Engineer: The target is the ferric uptake regulation protein from Pseudomonadota: MNLEDQELKKAGLKVTLPRVKILQILENCSDRHMTAEDIYQALRDSDGDVGIATVYRVLTQFEAAGLVERHNFDNGPAIYEIDRGEHHDHMVCTETGKVIEFHDAEIEALQERIAANQGYQLVGHSLVLYVKPKTP

The starting minibinder is: RIVVEDRLDKNRMLVIYEIPRKAADGSDYWIWIQLIYDLRRGPDIPAYIYIYRIDEDDNEKLLAAYSR

Predicted structure:
């Protein structure tokens, strides 16, 4: 029994071949960030009878089940990644579209303080930095 | 209900609606209505509409396609 079958069952999802394939693609992605189109192209390269609508439906179910996170960046398609339970923020390079994960404890503390100063407990955030390469 | 809202690029937006249905044999399937908008040319009217049937095993069948 492969690892992806177990992960799907633990998330309460029926095991189907498209779901196993999509989960494998996401888990093996070196960049860790893929659009639905990226996933669709990877499926076509390997054994391509999974349609784009199925890719979107599977990703929607994975997001609802907590297996993946979806990120919406400015003027670009949604990016999906495996949810590992660790919080991180993102930088997006405006020249290349490259997505870079980061975490900074000082930023996290400031966000919590800002919420507390207004009388609220912080329960989540989404931070995206839009960047470009430094010019020497 | 809307199940996907995704900016495909600078000029195109994707919206997908899902309608849950029951087959005659009692199994579940879903109608997915896929709307693609061209934001430069009139974002109130989709440029493309695709309608799919997707079943419990993730088998997909295109039922209709429309363009303007």
């Amino acid at each position: 029994m492969n690892l992806e079958d177990q992960e799907l069952k633990k998330a309460g999802l029926k095991v189907t071949l498209p779901r196993v394939k999509i989960l494998q693609i996401l888990e093996n992605c070196s960049d860790r960030h893929m659009t639905a189109e990226d996933i669709y192209q990877a499926l076509r390269d390997s054994d391509g009878d999974v349609g784009i609508a199925t890719v979107y439906r599977v990703l929607t179910q994975f997001e609802a089940a907590g297996l993946v996170e979806r990120h919406n960046f400015d003027n670009g398609p949604a990016i999906y990644e495996i949810d590992r339970g660790e919080h991180h923020d993102h930088m997006v390079c405006t020249e290349t579209g490259k997505v870079i994960e980061f975490h900074d404890a000082e930023i996290e503390a400031l966000q919590e303080r800002i919420a507390a100063n207004q009388g609220y407990q912080l329960v989540g955030h989404s931070l995206v930095l839009y960047v470009k390469p430094k010019t020497p | 209900r809307i199940v996907v809202e995704d900016r495909l690029d600078k000029n195109r937006m994707l919206v997908i609606y899902e309608i849950p249905r029951k087959a005659a044999d009692g199994s579940d399937y879903w109608i997915w209505i896929q709307l693609i908008y061209d934001l430069r040319r009139g974002p109130d009217i989709p440029a493309y509409i695709y309608i799919y049937r997707i079943d419990e095993d993730d088998n997909e069948k295109l039922l209709a396609a429309y363009s303007r």

Where do they meet?

Analyst: The binder's strands cover a target helix bearing Ala53, Thr54, Tyr56 and Arg57. One flank reaches target Lys14 to Arg19, the other the loop from Asn75 to Ala78. All structures and binding effects here are computed estimates awaiting experimental confirmation.

Engineer: Binder Asp6 hydrogen-bonds to target Tyr56 and the Ala78 backbone, and binder Leu14 rests against Tyr56. Say what D6L/L14D does to the interaction.

Analyst: The prediction is that it loosens, with no reliable pose. Removing hydrogen bonds and putting charge against an aromatic ring could each be responsible.

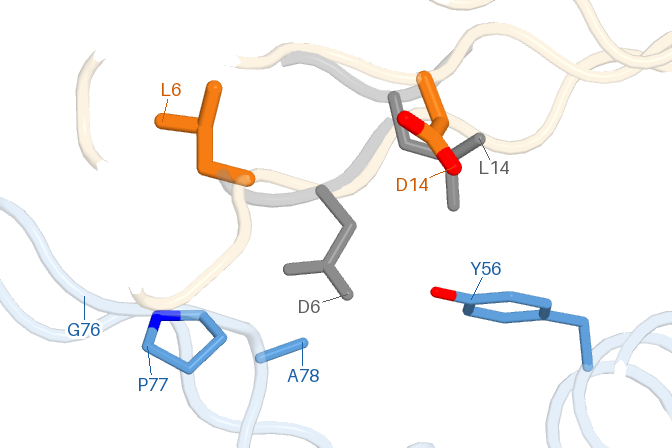
D6L/L14D near target Tyr56, Pro77 and Ala78, with old side chains gray, new ones orange and target residues blue. Throughout, dashed lines are the polar contacts of just the one model drawn; only those that persist from model to model count as bonds in the text.

Engineer: Binder Leu8 grazes target Tyr56 and Pro77, while Ile54 lies against target Ala53 and Arg57. Gain, loss or no change from L8I/I54A?

Analyst: No predicted change. Ala54 keeps only the Arg57 contact, and binder Glu18 loses its salt bridge to that arginine, apparently at little cost.

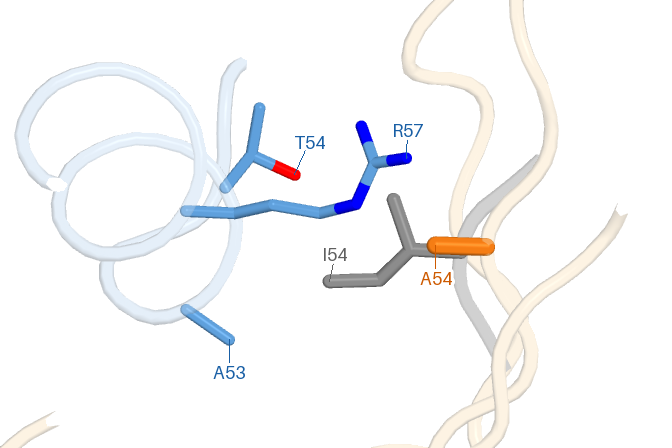
I54A beside target Ala53, Thr54 and Arg57.

Engineer: Binder Asp9 brushes target Asn75, and Glu60 hydrogen-bonds to target Thr54. Does the binder bind better with D9N/E60D?

Analyst: No, about the same in the model. Asn9 has no stable contact, but Asp60 still bonds to Thr54 and adds the target's Gly51 backbone, so a shorter acid seems adequate.

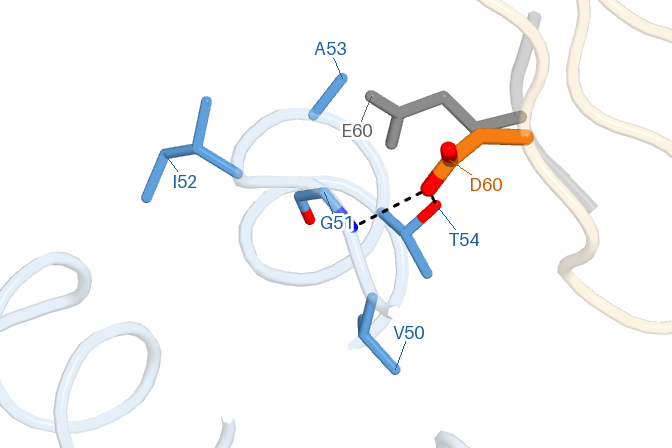
E60D beside target Gly51 and Thr54.

Engineer: Binder Asp6, Leu8 and Leu14 surround target Tyr56, and Glu18 pairs with target Arg57. Is D6E/L8F/L14F/E18N a weaker or stronger partner?

Analyst: Weaker, the prediction suggests, without a dependable pose. Larger side chains may crowd Tyr56, though the mutations cannot be separated.

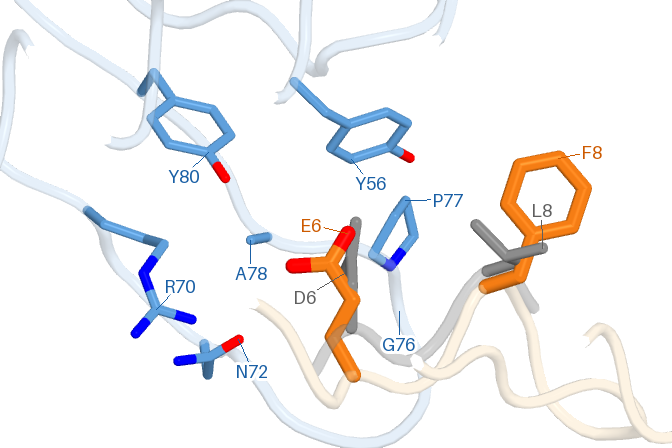
D6E/L8F near target Tyr56, Pro77 and Ala78.

Engineer: Beside Asp6 and its bonds, binder Arg7 hydrogen-bonds to target Asn75. Is D6Q/R7K likely to hurt?

Analyst: No, the modelled interaction stays about the same. Gln6 keeps the target's Ala78 backbone and trades Tyr56 for Tyr80, while Lys7 only skims the loop. This flank seems to accept other polar arrangements.

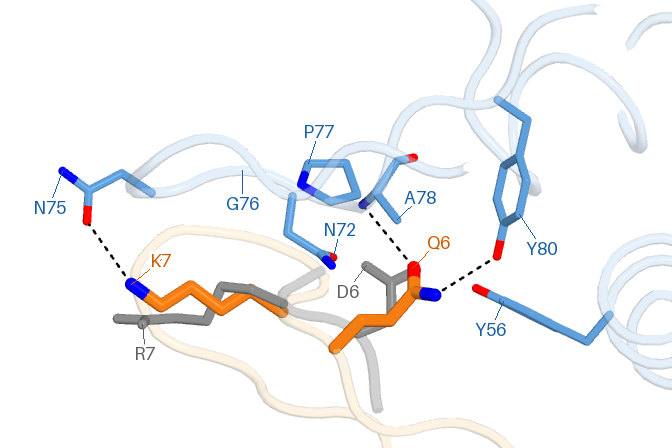
D6Q/R7K near target Asn75, Ala78 and Tyr80.

Engineer: Binder Glu5 grazes target Arg70 and Asn72, Arg7 holds target Asn75, Ile54 meets the helix, and Asp55 has no lasting contact. What does E5T/R7H/I54L/D55N do?

Analyst: It loosens the predicted interaction greatly. No trustworthy pose remains to show why.

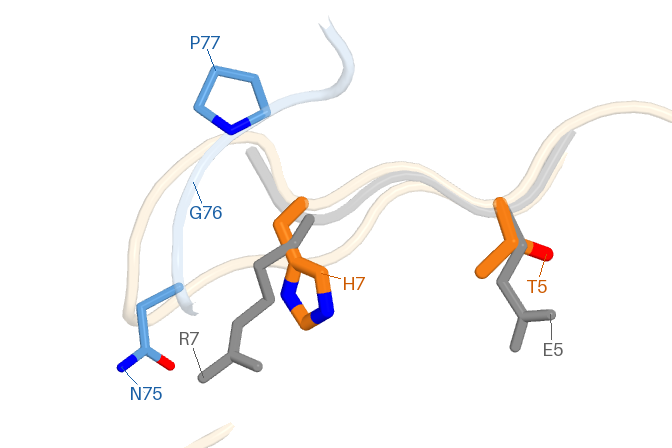
R7H/E5T laid onto the parent's pose near target Asn75, Gly76 and Pro77.

Engineer: Binder Glu5 is peripheral, while Asp57 forms a salt bridge with target Lys14. Gain, loss or no change from E5V/D57N?

Analyst: No change is expected. Val5 brushes target Asn72, and Asn57 hydrogen-bonds to Lys14, so a neutral polar partner appears sufficient.

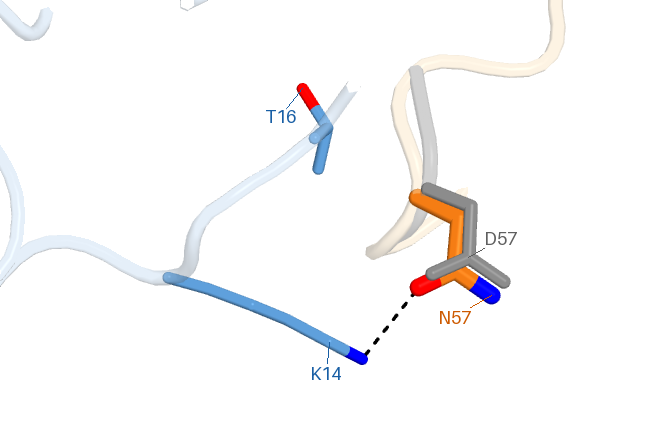
D57N beside target Lys14 and Thr16.

Engineer: Binder Val4 touches target Tyr56, Arg7 holds Asn75, and Asp57 pairs with Lys14. Binder Asp58 bridges target Arg19 and Arg57 and bonds to Thr16. Is binding better with V4I/R7M/D57N/D58N?

Analyst: No, it is predicted to be far worse, with no settled pose. Since D57N is tolerated in the previous design, neutralizing Asp58 between arginines is a plausible but unisolated cause.

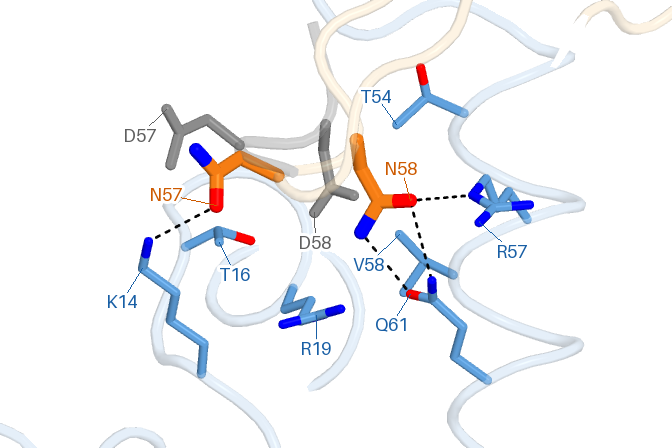
D58N/D57N near target Lys14, Thr16, Arg19 and Arg57.

Engineer: Binder Trp32 lies against target Tyr56 and Arg57, and Gln34 hardly reaches target Ala53. Is W32Y/Q34F a weaker or stronger partner?

Analyst: Stronger, by the prediction, and it becomes the parent. Tyr32 packs against Arg57 and hydrogen-bonds to it, while Phe34 covers Ala53 and Tyr56. Together they may fit the helix better, outweighing the loss of binder Asp6's bond to Tyr56 and Asp58's bridge to Arg57.

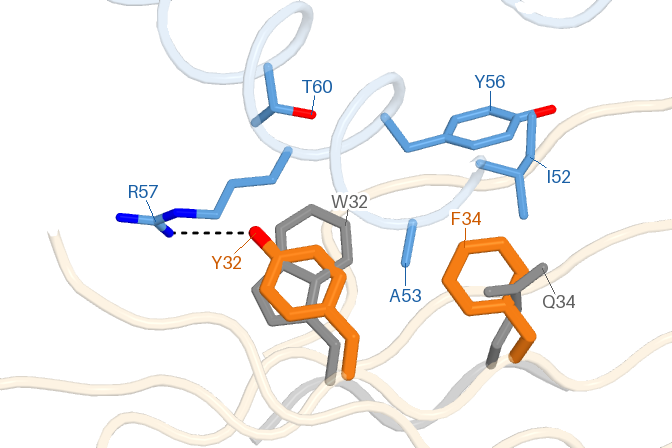
W32Y/Q34F against target Ala53, Tyr56 and Arg57.

Engineer: Binder Met13 and Val15 make no steady target contact. Is M13L/V15I likely to hurt?

Analyst: No, the computed interaction holds. Both stay off the interface, and although binder Asp6 regains target Tyr56, the parent stands.

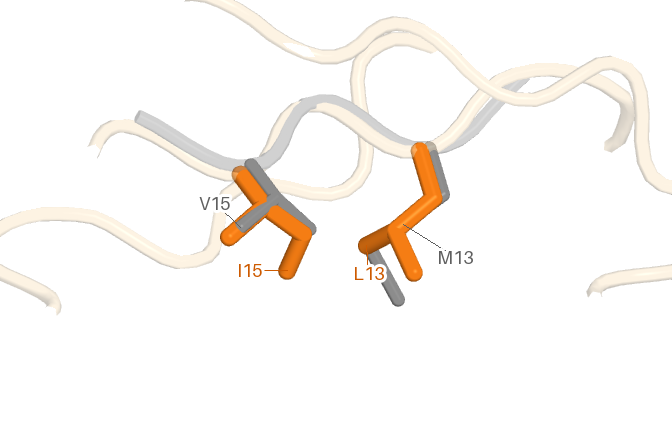
M13L/V15I, with no target residue close enough to draw.

Engineer: Binder Glu5 and Leu8 are marginal contacts, Glu18 pairs with target Arg57, and Glu60 bonds to target Ala53 and Thr54. What does E5R/L8F/E18V/E60K do?

Analyst: It sharply loosens the modelled interaction, leaving no credible pose. Stripping acids and adding positive charge probably suits this basic site poorly.

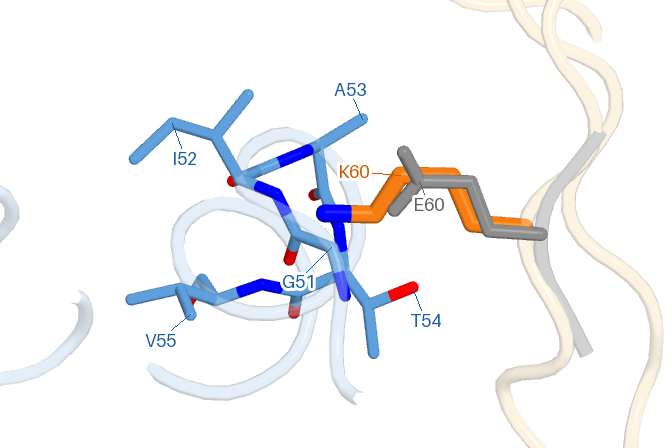
E60K laid onto the parent's pose near target Gly51, Ala53 and Thr54.

Engineer: Binder Glu18 and Asp58 pair with target arginines, Glu56 skims target Lys14, and Glu60 bonds to Thr54. Gain, loss or no change from E18Y/E56F/D58N/E60A?

Analyst: A large predicted loss, with the pose unresolved. Every mutation removes an acid, again suggesting that charge matters.

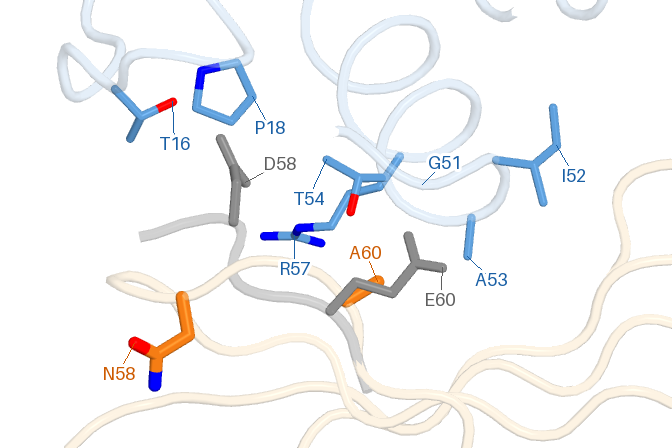
D58N/E60A laid onto the parent's pose near target Thr16, Thr54 and Arg57.

Engineer: Binder Ile54 touches target Ala53 and Arg57, and Glu60 bonds to the start of that helix. Is binding better with I54L/E60M?

Analyst: No, worse in the model. Leu54 adds contact with target Thr54, and binder Asp58 recovers its bridge to Arg57, but Met60 only packs against target Gly51 and Ala53. Losing the hydrogen bonds at 60 may be the cost.

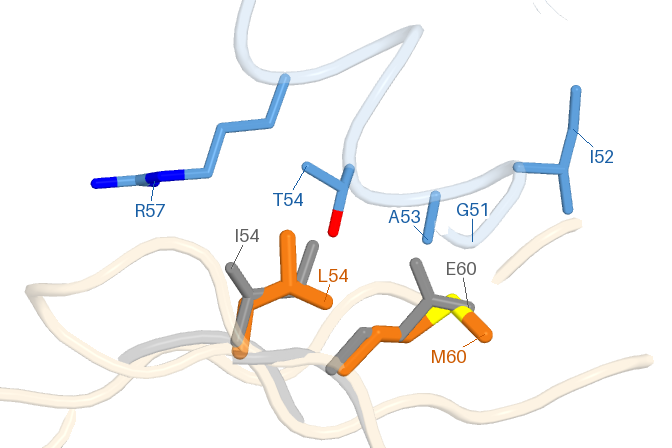
I54L/E60M beside target Gly51, Ala53, Thr54 and Arg57.

Engineer: Binder Met13, Tyr17 and Lys22 lack stable target contacts, whereas Glu60 bonds to target Ala53 and Thr54. Is M13L/Y17E/K22I/E60S a weaker or stronger partner?

Analyst: Stronger, the computation indicates, so this is the new parent. Ser60 keeps a bond to Thr54, binder Asp6 regains target Tyr56, and binder Phe34 reaches target Ile52. The other mutations stay off the interface, so the contacts cannot assign the credit.

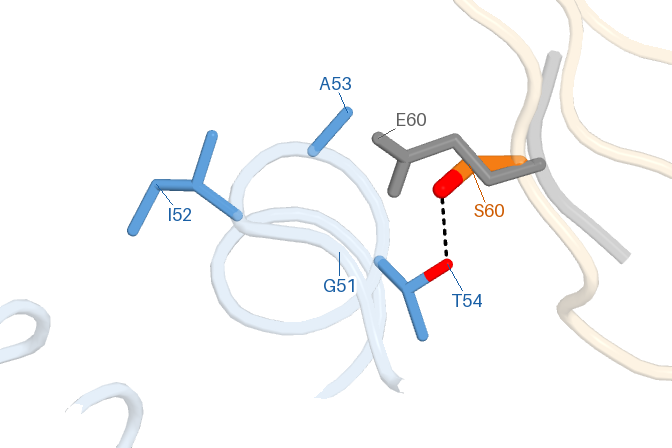
E60S beside target Gly51, Ala53 and Thr54.

Engineer: Binder Glu5 grazes target Arg70 and Asn72, and Asp57 pairs with target Lys14. Is E5R/D57V likely to hurt?

Analyst: Yes, it is predicted to hurt. Arg5 lies against target Asn75 and Gly76, and binder Arg7 gains a bridge to target Asp38. But Val57 loses Lys14, and binder Asp6 lets go of target Tyr56 and Ala78; either loss could matter.

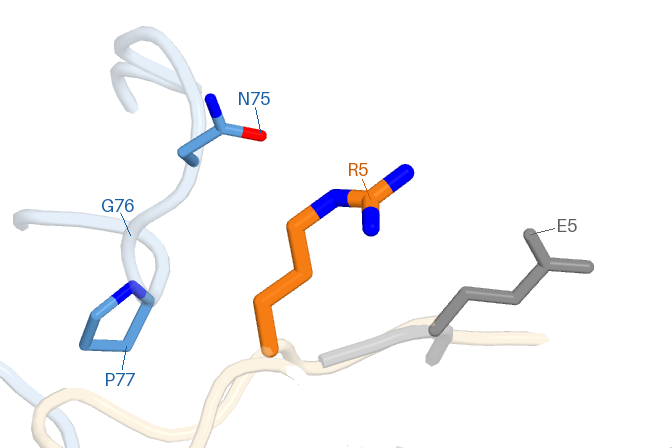
E5R near target Asn75, Gly76 and Pro77, with the parent laid onto the new pose.

Engineer: Binder Asp9 brushes target Asn75, Tyr32 and Ile54 meet target Arg57, and Glu56 has a backbone hydrogen bond with target Lys14. What does D9N/Y32H/I54V/E56A do?

Analyst: The predicted interaction loosens severely, and no convincing pose emerges. D9N and a smaller residue at 54 are tolerated in earlier designs, which casts suspicion on Y32H or E56A without settling it.

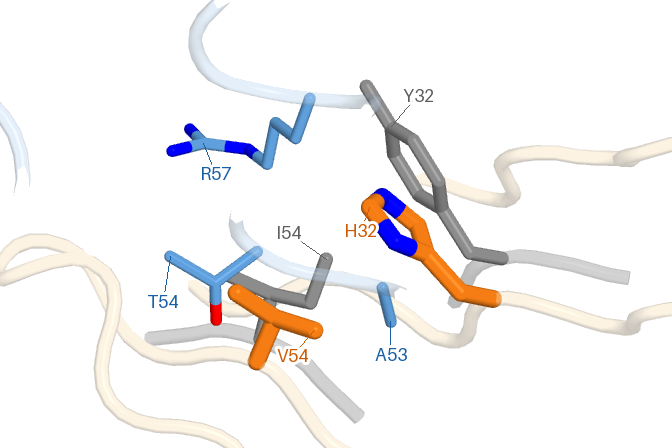
Y32H/I54V near target Ala53, Thr54 and Arg57.

Engineer: Binder Asp6 and Leu14 contact target Tyr56, Arg7 bonds to Asn75, and Ser60 to Thr54. Gain, loss or no change from D6N/R7N/L14I/S60N?

Analyst: A large computed loss, with no secure pose. Disturbing both the target's loop and helix contacts may be too much at once.

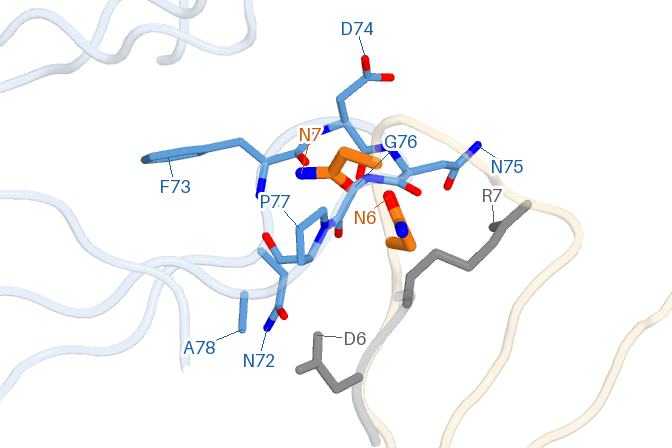
D6N/R7N laid onto the parent's pose near target Asn75, Pro77 and Ala78.

Engineer: Which design is best overall?

Analyst: The one combining W32Y/Q34F with M13L/Y17E/K22I/E60S, which has a confidently modelled interface and is predicted to bind far better than the start: RIVVEDRLDKNRLLVIEEIPRIAADGSDYWIYIFLIYDLRRGPDIPAYIYIYRIDEDDNSKLLAAYSR

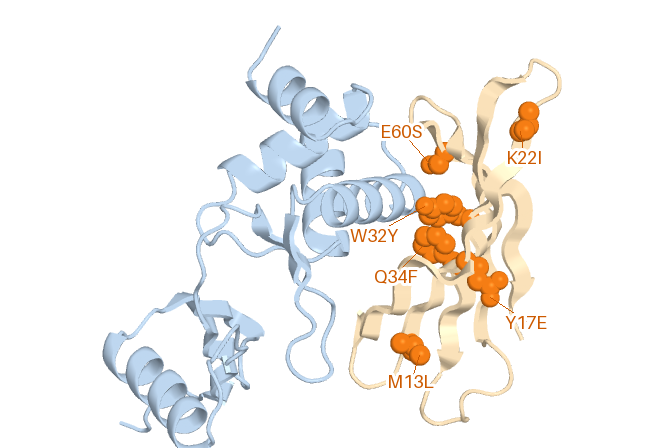
The final complex, with the target pale blue, the binder pale orange and side chains that differ from the start as orange spheres.

Engineer: What does this target want from a binder?

Analyst: The predictions favor nonpolar cover for target Tyr56, from binder Val4, Leu14, Ile16 and Phe34. Around target Arg57 they favor binder Trp30 and Tyr32, with Glu18 and Asp58 supplying negative charge and Asp58 also engaging Arg19.

They also favor hydrogen-bonding side chains at the edges: Asp or Gln at binder position 6 for the target's Ala78 backbone, Asp or Asn at 57 for Lys14, and Ser or an acid at 60 for Thr54. Designs that make these positions nonpolar, neutralize Asp58 or strip several acids are predicted to bind worse, though each carries other mutations too.